The target was EOG090X0O5J from Anomopoda, possibly just one domain of it: MLSLKTAIGLNSNLFRFAFSRQIFLSSRKQVDSEEPPIDANETATPITVGLEKTINSVTLLGRVGSNPVKRGSLEHPVVTFSLATHSNYSYPNGEVSQKTEWHRICVFKPYLRESVLKFTNKGQRLLVQGRIIYGEVKENEGNFRHTCSIVADDVISFKNGA

The starting binder was a nanobody (VHH): QVQLVESGGGLVQAGDSLRLSCAASGRGTEDLYTAWFRQAPGKEREFVAAIDQDGDDPYYADSVRGRFTISKDNAKNTVNLRMNSLKSEDTAIYYCAAGYFWGPDGLRDKSEYDYWGQGTQVTVSS

The site lay mostly on the target's strands and included Gly65 to Arg71, Thr80 to Ser82, Trp102, Arg104, Lys122, Val137 to Glu141 and Arg145. Numbering runs sequentially along each chain, with no antibody scheme. All structures were predicted, and each effect reflects a computed assessment of the interface rather than a measurement.

Y100P, in CDR3, increased predicted affinity. The starting nanobody could not be placed reliably, whereas this variant settled with Pro100 against target Arg71. Proline restricts the backbone and may have favored a loop shape suited to the site. This variant became the parent.

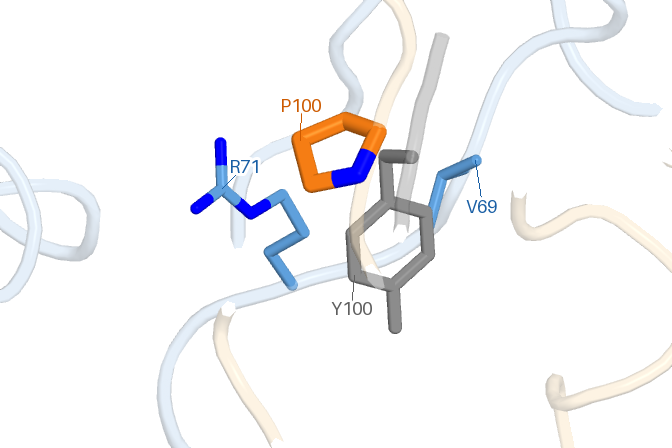
Y100P is shown with the old side chain gray, the new one orange, and target Val69 and Arg71 blue. In every panel, a dashed line is a polar contact in that particular model; the text follows the consensus of the predictions, so the two can differ.

K110R, also in CDR3, left predicted affinity about the same and was not kept. The lysine had only grazed target Asn140, and the arginine only grazed Glu139, so one marginal contact replaced another.

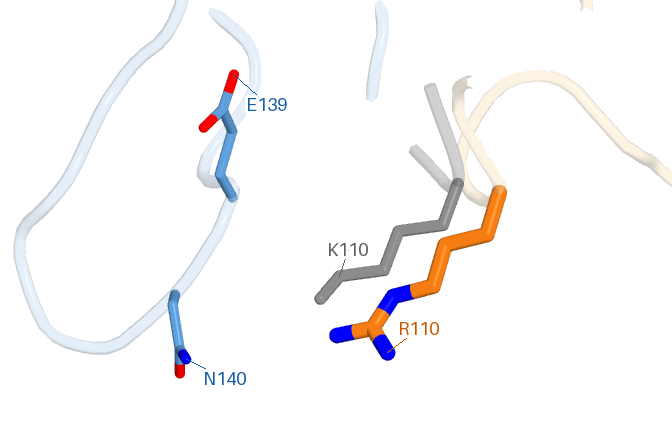
K110R is shown with target Glu139 and Asn140.

With D57Q in CDR2, predicted affinity was essentially unchanged. Binder Asp57 had formed a salt bridge with target Lys122, while the glutamine found no stable partner. Elsewhere, binder Asp31 gained packing against target Asn67. Either the bridge mattered little or the new contact offset its loss. The parent kept Asp57.

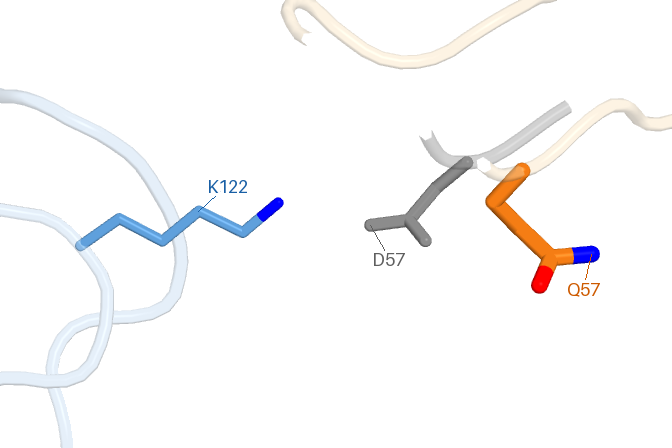
D57Q is shown with target Lys122.

G103W, in CDR3, sharply decreased predicted affinity. The glycine had lightly touched target Trp102, and with tryptophan in its place the nanobody no longer had a reliable pose. The loop may have lacked room for so large a ring, and Gly103 stayed.

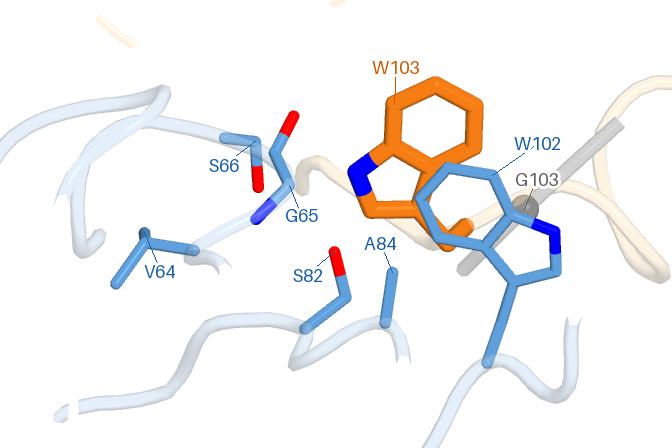
G103W is laid onto the parent's pose, with target Val64, Gly65, Ser66, Ser82, Ala84 and Trp102.

D109Y, further along CDR3, produced a large increase in predicted affinity. The aspartate had formed a salt bridge with target Arg145, whereas the tyrosine lay against both Arg145 and Glu139. Long charged side chains offer surface for a ring to cover, which probably helped here. Binder Lys110 also gained a backbone hydrogen bond to target Glu139, and binder Asp31 and framework Glu44 gained packing against target Asn67 and Asn140, respectively. The bridge from binder Asp57 to target Lys122 was lost. Y100P/D109Y became the parent.

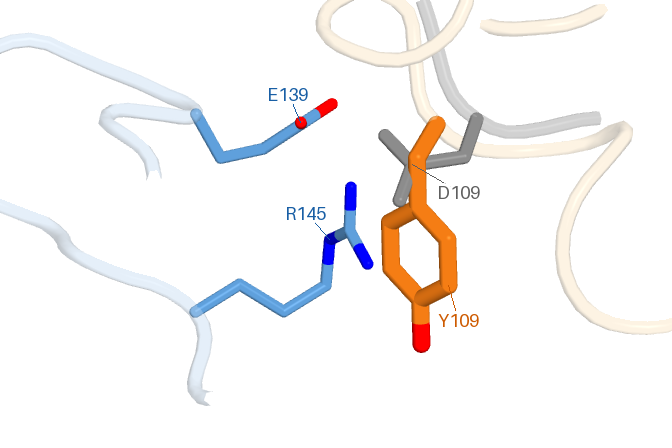
D109Y is shown with target Glu139 and Arg145.

On this parent, K110R made no appreciable difference to predicted affinity. Lys110 was now well engaged, packing against target Glu139 and hydrogen bonding to it and to Asn140, and arginine reproduced all of this. The pose shifted and binder Ser111 gained packing against target Glu139, without evident benefit. Lysine was retained.

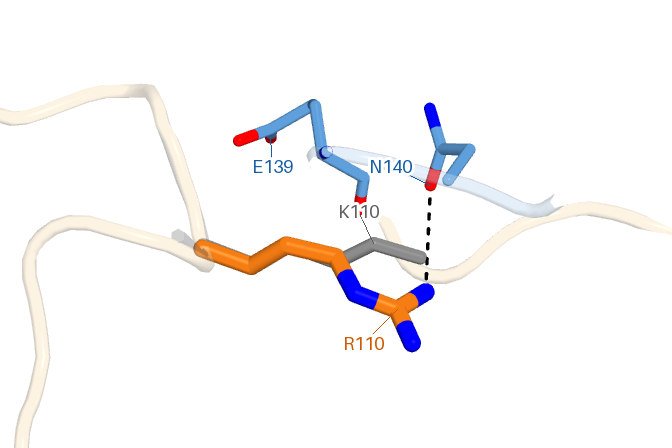
K110R is shown with target Glu139 and Asn140, the old binder laid onto the new pose.

G103P caused a large decrease in predicted affinity and was dropped. Proline brushed target Trp102 as glycine had, but the pose moved. Binder Phe101 lost its backbone hydrogen bond to target Ser82 and its packing against target Trp102, and the binder's own Trp102 came away from target Thr80, although binder Pro100 picked up target Val69. Together with G103W, this suggested that the loop needed glycine's small size or backbone freedom.

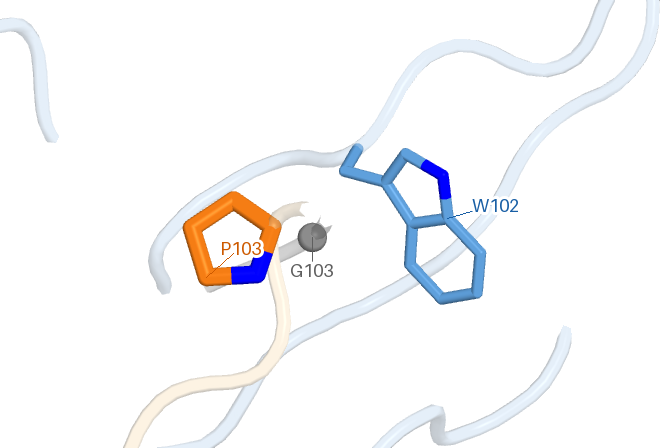
G103P is shown with target Trp102.

Y109L decreased predicted affinity. Leucine still rested on target Arg145 but no longer on Glu139. Binder Lys110 and Ser111 lost their backbone hydrogen bonds to that glutamate, and Lys110 lost its packing there too. The broader tyrosine apparently held this whole segment against the target, and it stayed.

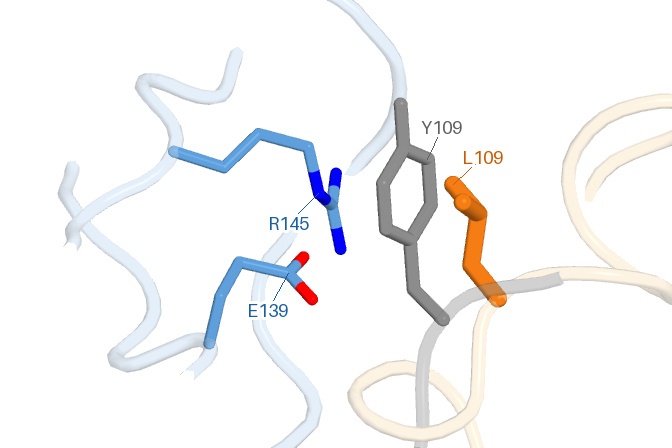
Y109L is shown with target Glu139 and Arg145.

With P104A in CDR3, predicted affinity decreased steeply. The proline had packed against target Trp102, whereas alanine made no lasting contact. As the pose shifted, binder Asp52 lost its salt bridge to target Lys122, and binder Pro100 and Phe101 lost their packing against target Arg71 and Ser66, respectively. Such scattered losses suggested that Pro104, which was kept, also helped position the loop.

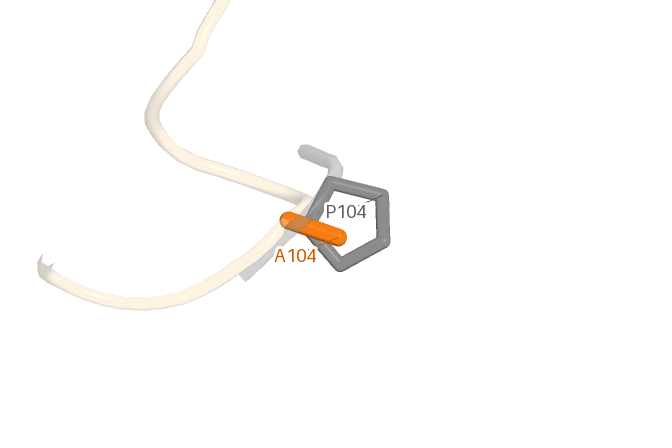
P104A is shown with the old binder laid onto the new pose and no target residue near enough to draw.

F101L, in CDR3, decreased predicted affinity and was set aside. Phenylalanine had packed against target Ser66 and Trp102, with a backbone hydrogen bond to Ser82. In a shifted pose, leucine merely skimmed the two serines, so hydrophobic character alone seemed insufficient.

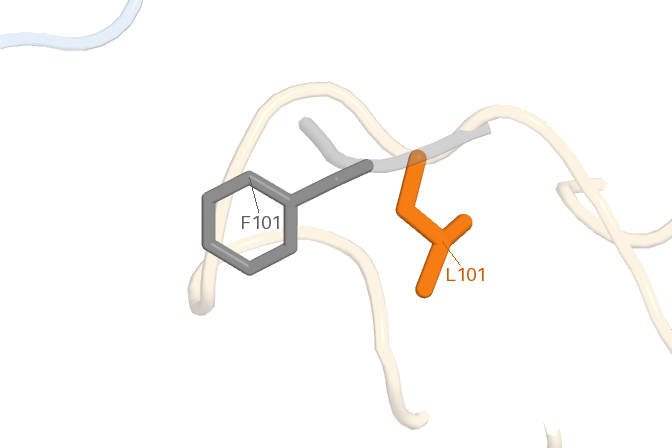
F101L is shown with the old binder laid onto the new pose and no target residue within drawing range.

P104M greatly decreased predicted affinity and was not kept. Methionine made only glancing contact with target Trp102, and binder Phe101 lost its packing against target Ser66. A long, flexible nonpolar chain was apparently no substitute for proline's compact ring.

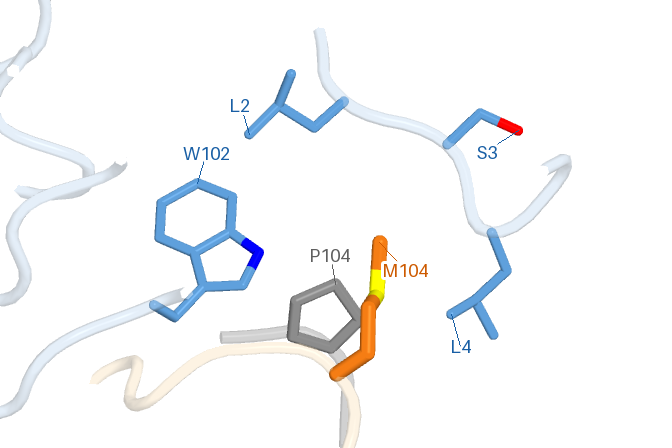
P104M is shown with target Leu2, Ser3, Leu4 and Trp102, the old binder laid onto the new pose.

For F101N, predicted affinity decreased. Asparagine preserved the backbone hydrogen bond to target Ser82 and the packing against Ser66, and even added a backbone hydrogen bond to the latter. However, it gave up packing against target Trp102, which the extra bond seemingly could not repay. The parent was unchanged.

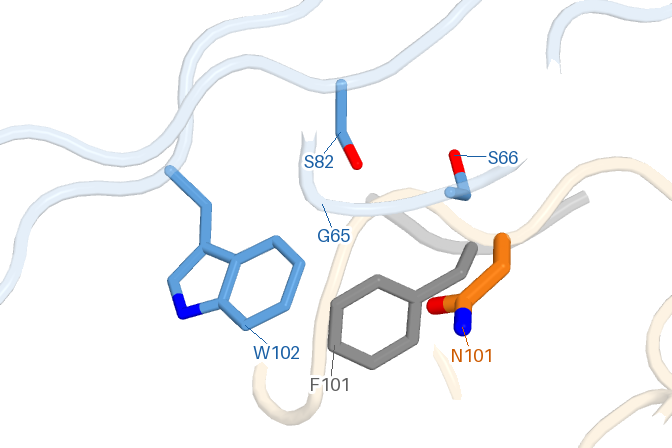
F101N is shown with target Gly65, Ser66, Ser82 and Trp102.

F101I led to a decrease in predicted affinity and was discarded. Like leucine, isoleucine lost the packing against target Trp102 and hardly reached Ser66 and Ser82. A branched aliphatic group probably fitted this surface less well than a flat ring.

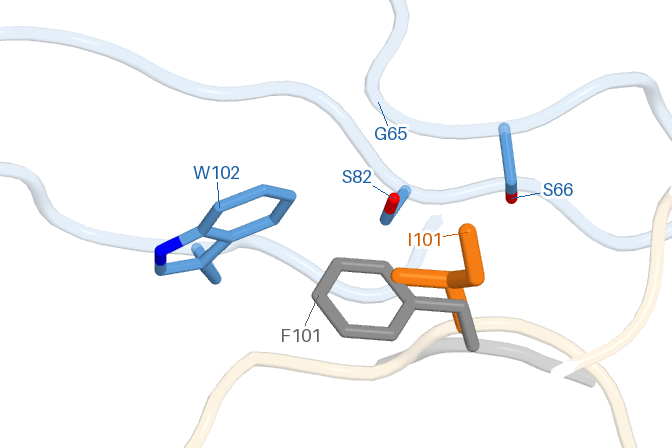
F101I is shown with target Gly65, Ser66, Ser82 and Trp102.

P104T brought a large decrease in predicted affinity. Threonine held no stable contact with the target, the pose moved, and binder Phe101 again came off target Ser66. Small, long and polar replacements had all lost both that contact and proline's packing against target Trp102, pointing to a need for the ring itself. Pro104 remained.

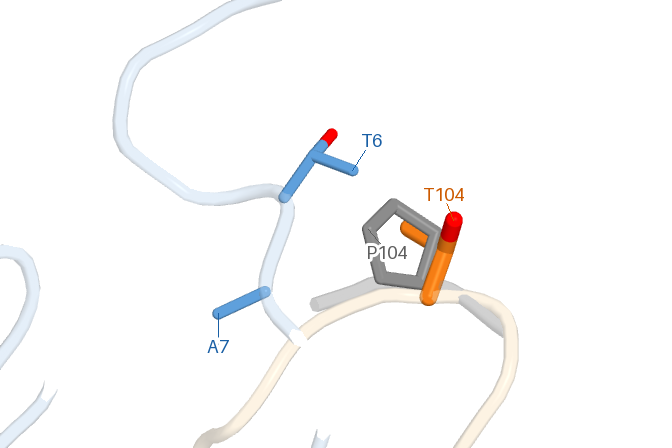
P104T is shown with target Thr6 and Ala7, the old binder laid onto the new pose.

After D31H in CDR1, predicted affinity held level. Histidine hydrogen bonded to and packed against target Asn67 just as aspartate had, so the negative charge appeared dispensable. The pose shifted and binder Lys110 lost a hydrogen bond to the backbone of target Glu139, at no clear cost. The parent kept Asp31.

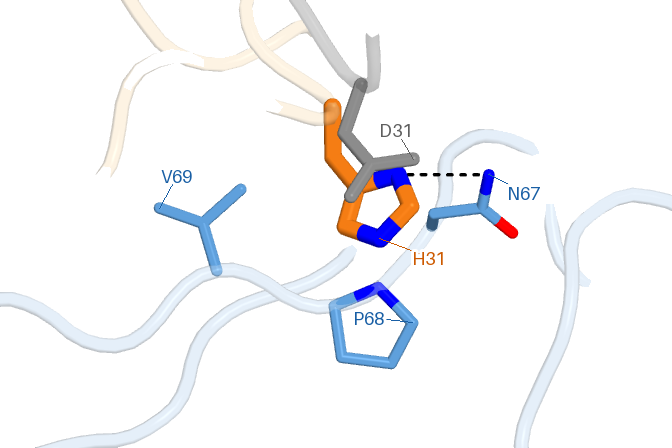
D31H is shown with target Asn67, Pro68 and Val69.

F101H decreased predicted affinity and was not adopted. Histidine kept the packing against target Ser66 and Trp102 and the backbone hydrogen bond to Ser82, so the contacts did not explain the result. Its smaller, more polar ring may have been less favorable to bury, consistent with phenylalanine also outperforming leucine, isoleucine and asparagine.

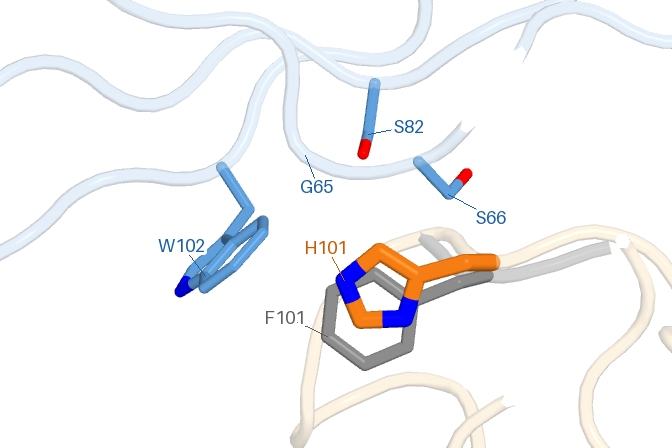
F101H is shown with target Gly65, Ser66, Ser82 and Trp102.

L32Y, in CDR1, increased predicted affinity and was carried forward. Both residues packed against target Val69, so no new contact accounted for the gain, although the aromatic ring may have covered the valine more fully.

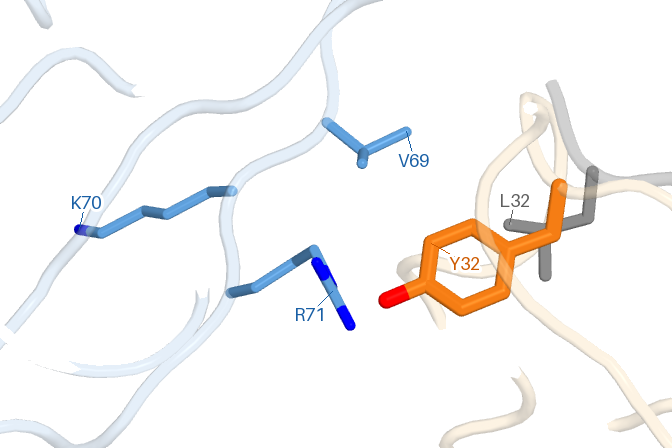
L32Y is shown with target Val69, Lys70 and Arg71.

The best design overall was L32Y/Y100P/D109Y, with a large increase in predicted affinity over the start and an interface modelled with moderate confidence: QVQLVESGGGLVQAGDSLRLSCAASGRGTEDYYTAWFRQAPGKEREFVAAIDQDGDDPYYADSVRGRFTISKDNAKNTVNLRMNSLKSEDTAIYYCAAGPFWGPDGLRYKSEYDYWGQGTQVTVSS

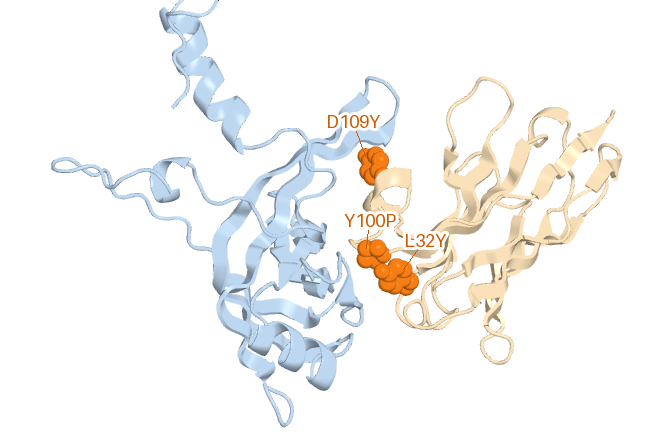
The final complex is shown with the target pale blue, the binder pale orange, and the side chains that differ from the start as orange spheres.

The predictions favored an interface carried mainly by CDR3. Its first segment did best with proline at 100 against target Arg71, phenylalanine at 101 and proline at 104 against target Trp102, and glycine at 103. The binder's own Trp102, never varied, lay across target Thr80, Phe81, Ser82 and Arg104. Further along, tyrosine at 109 suited target Glu139 and Arg145 better than aspartate or leucine, while either lysine or arginine served at 110. Binder Ser111 hydrogen bonded to target Glu139 and Arg145, and salt bridges joined binder Glu112 to target Arg104 and Arg145, binder Asp114 to target Arg71, and binder Asp52 to target Lys122, though none of these binder positions was mutated. In CDR1, tyrosine was preferred to leucine at 32, and either aspartate or histidine suited 31. The predictions argued against replacing binder Gly103 or Pro104, putting aliphatic or polar residues at 101, and assuming that a salt bridge to this target was worth more than a well-seated aromatic ring.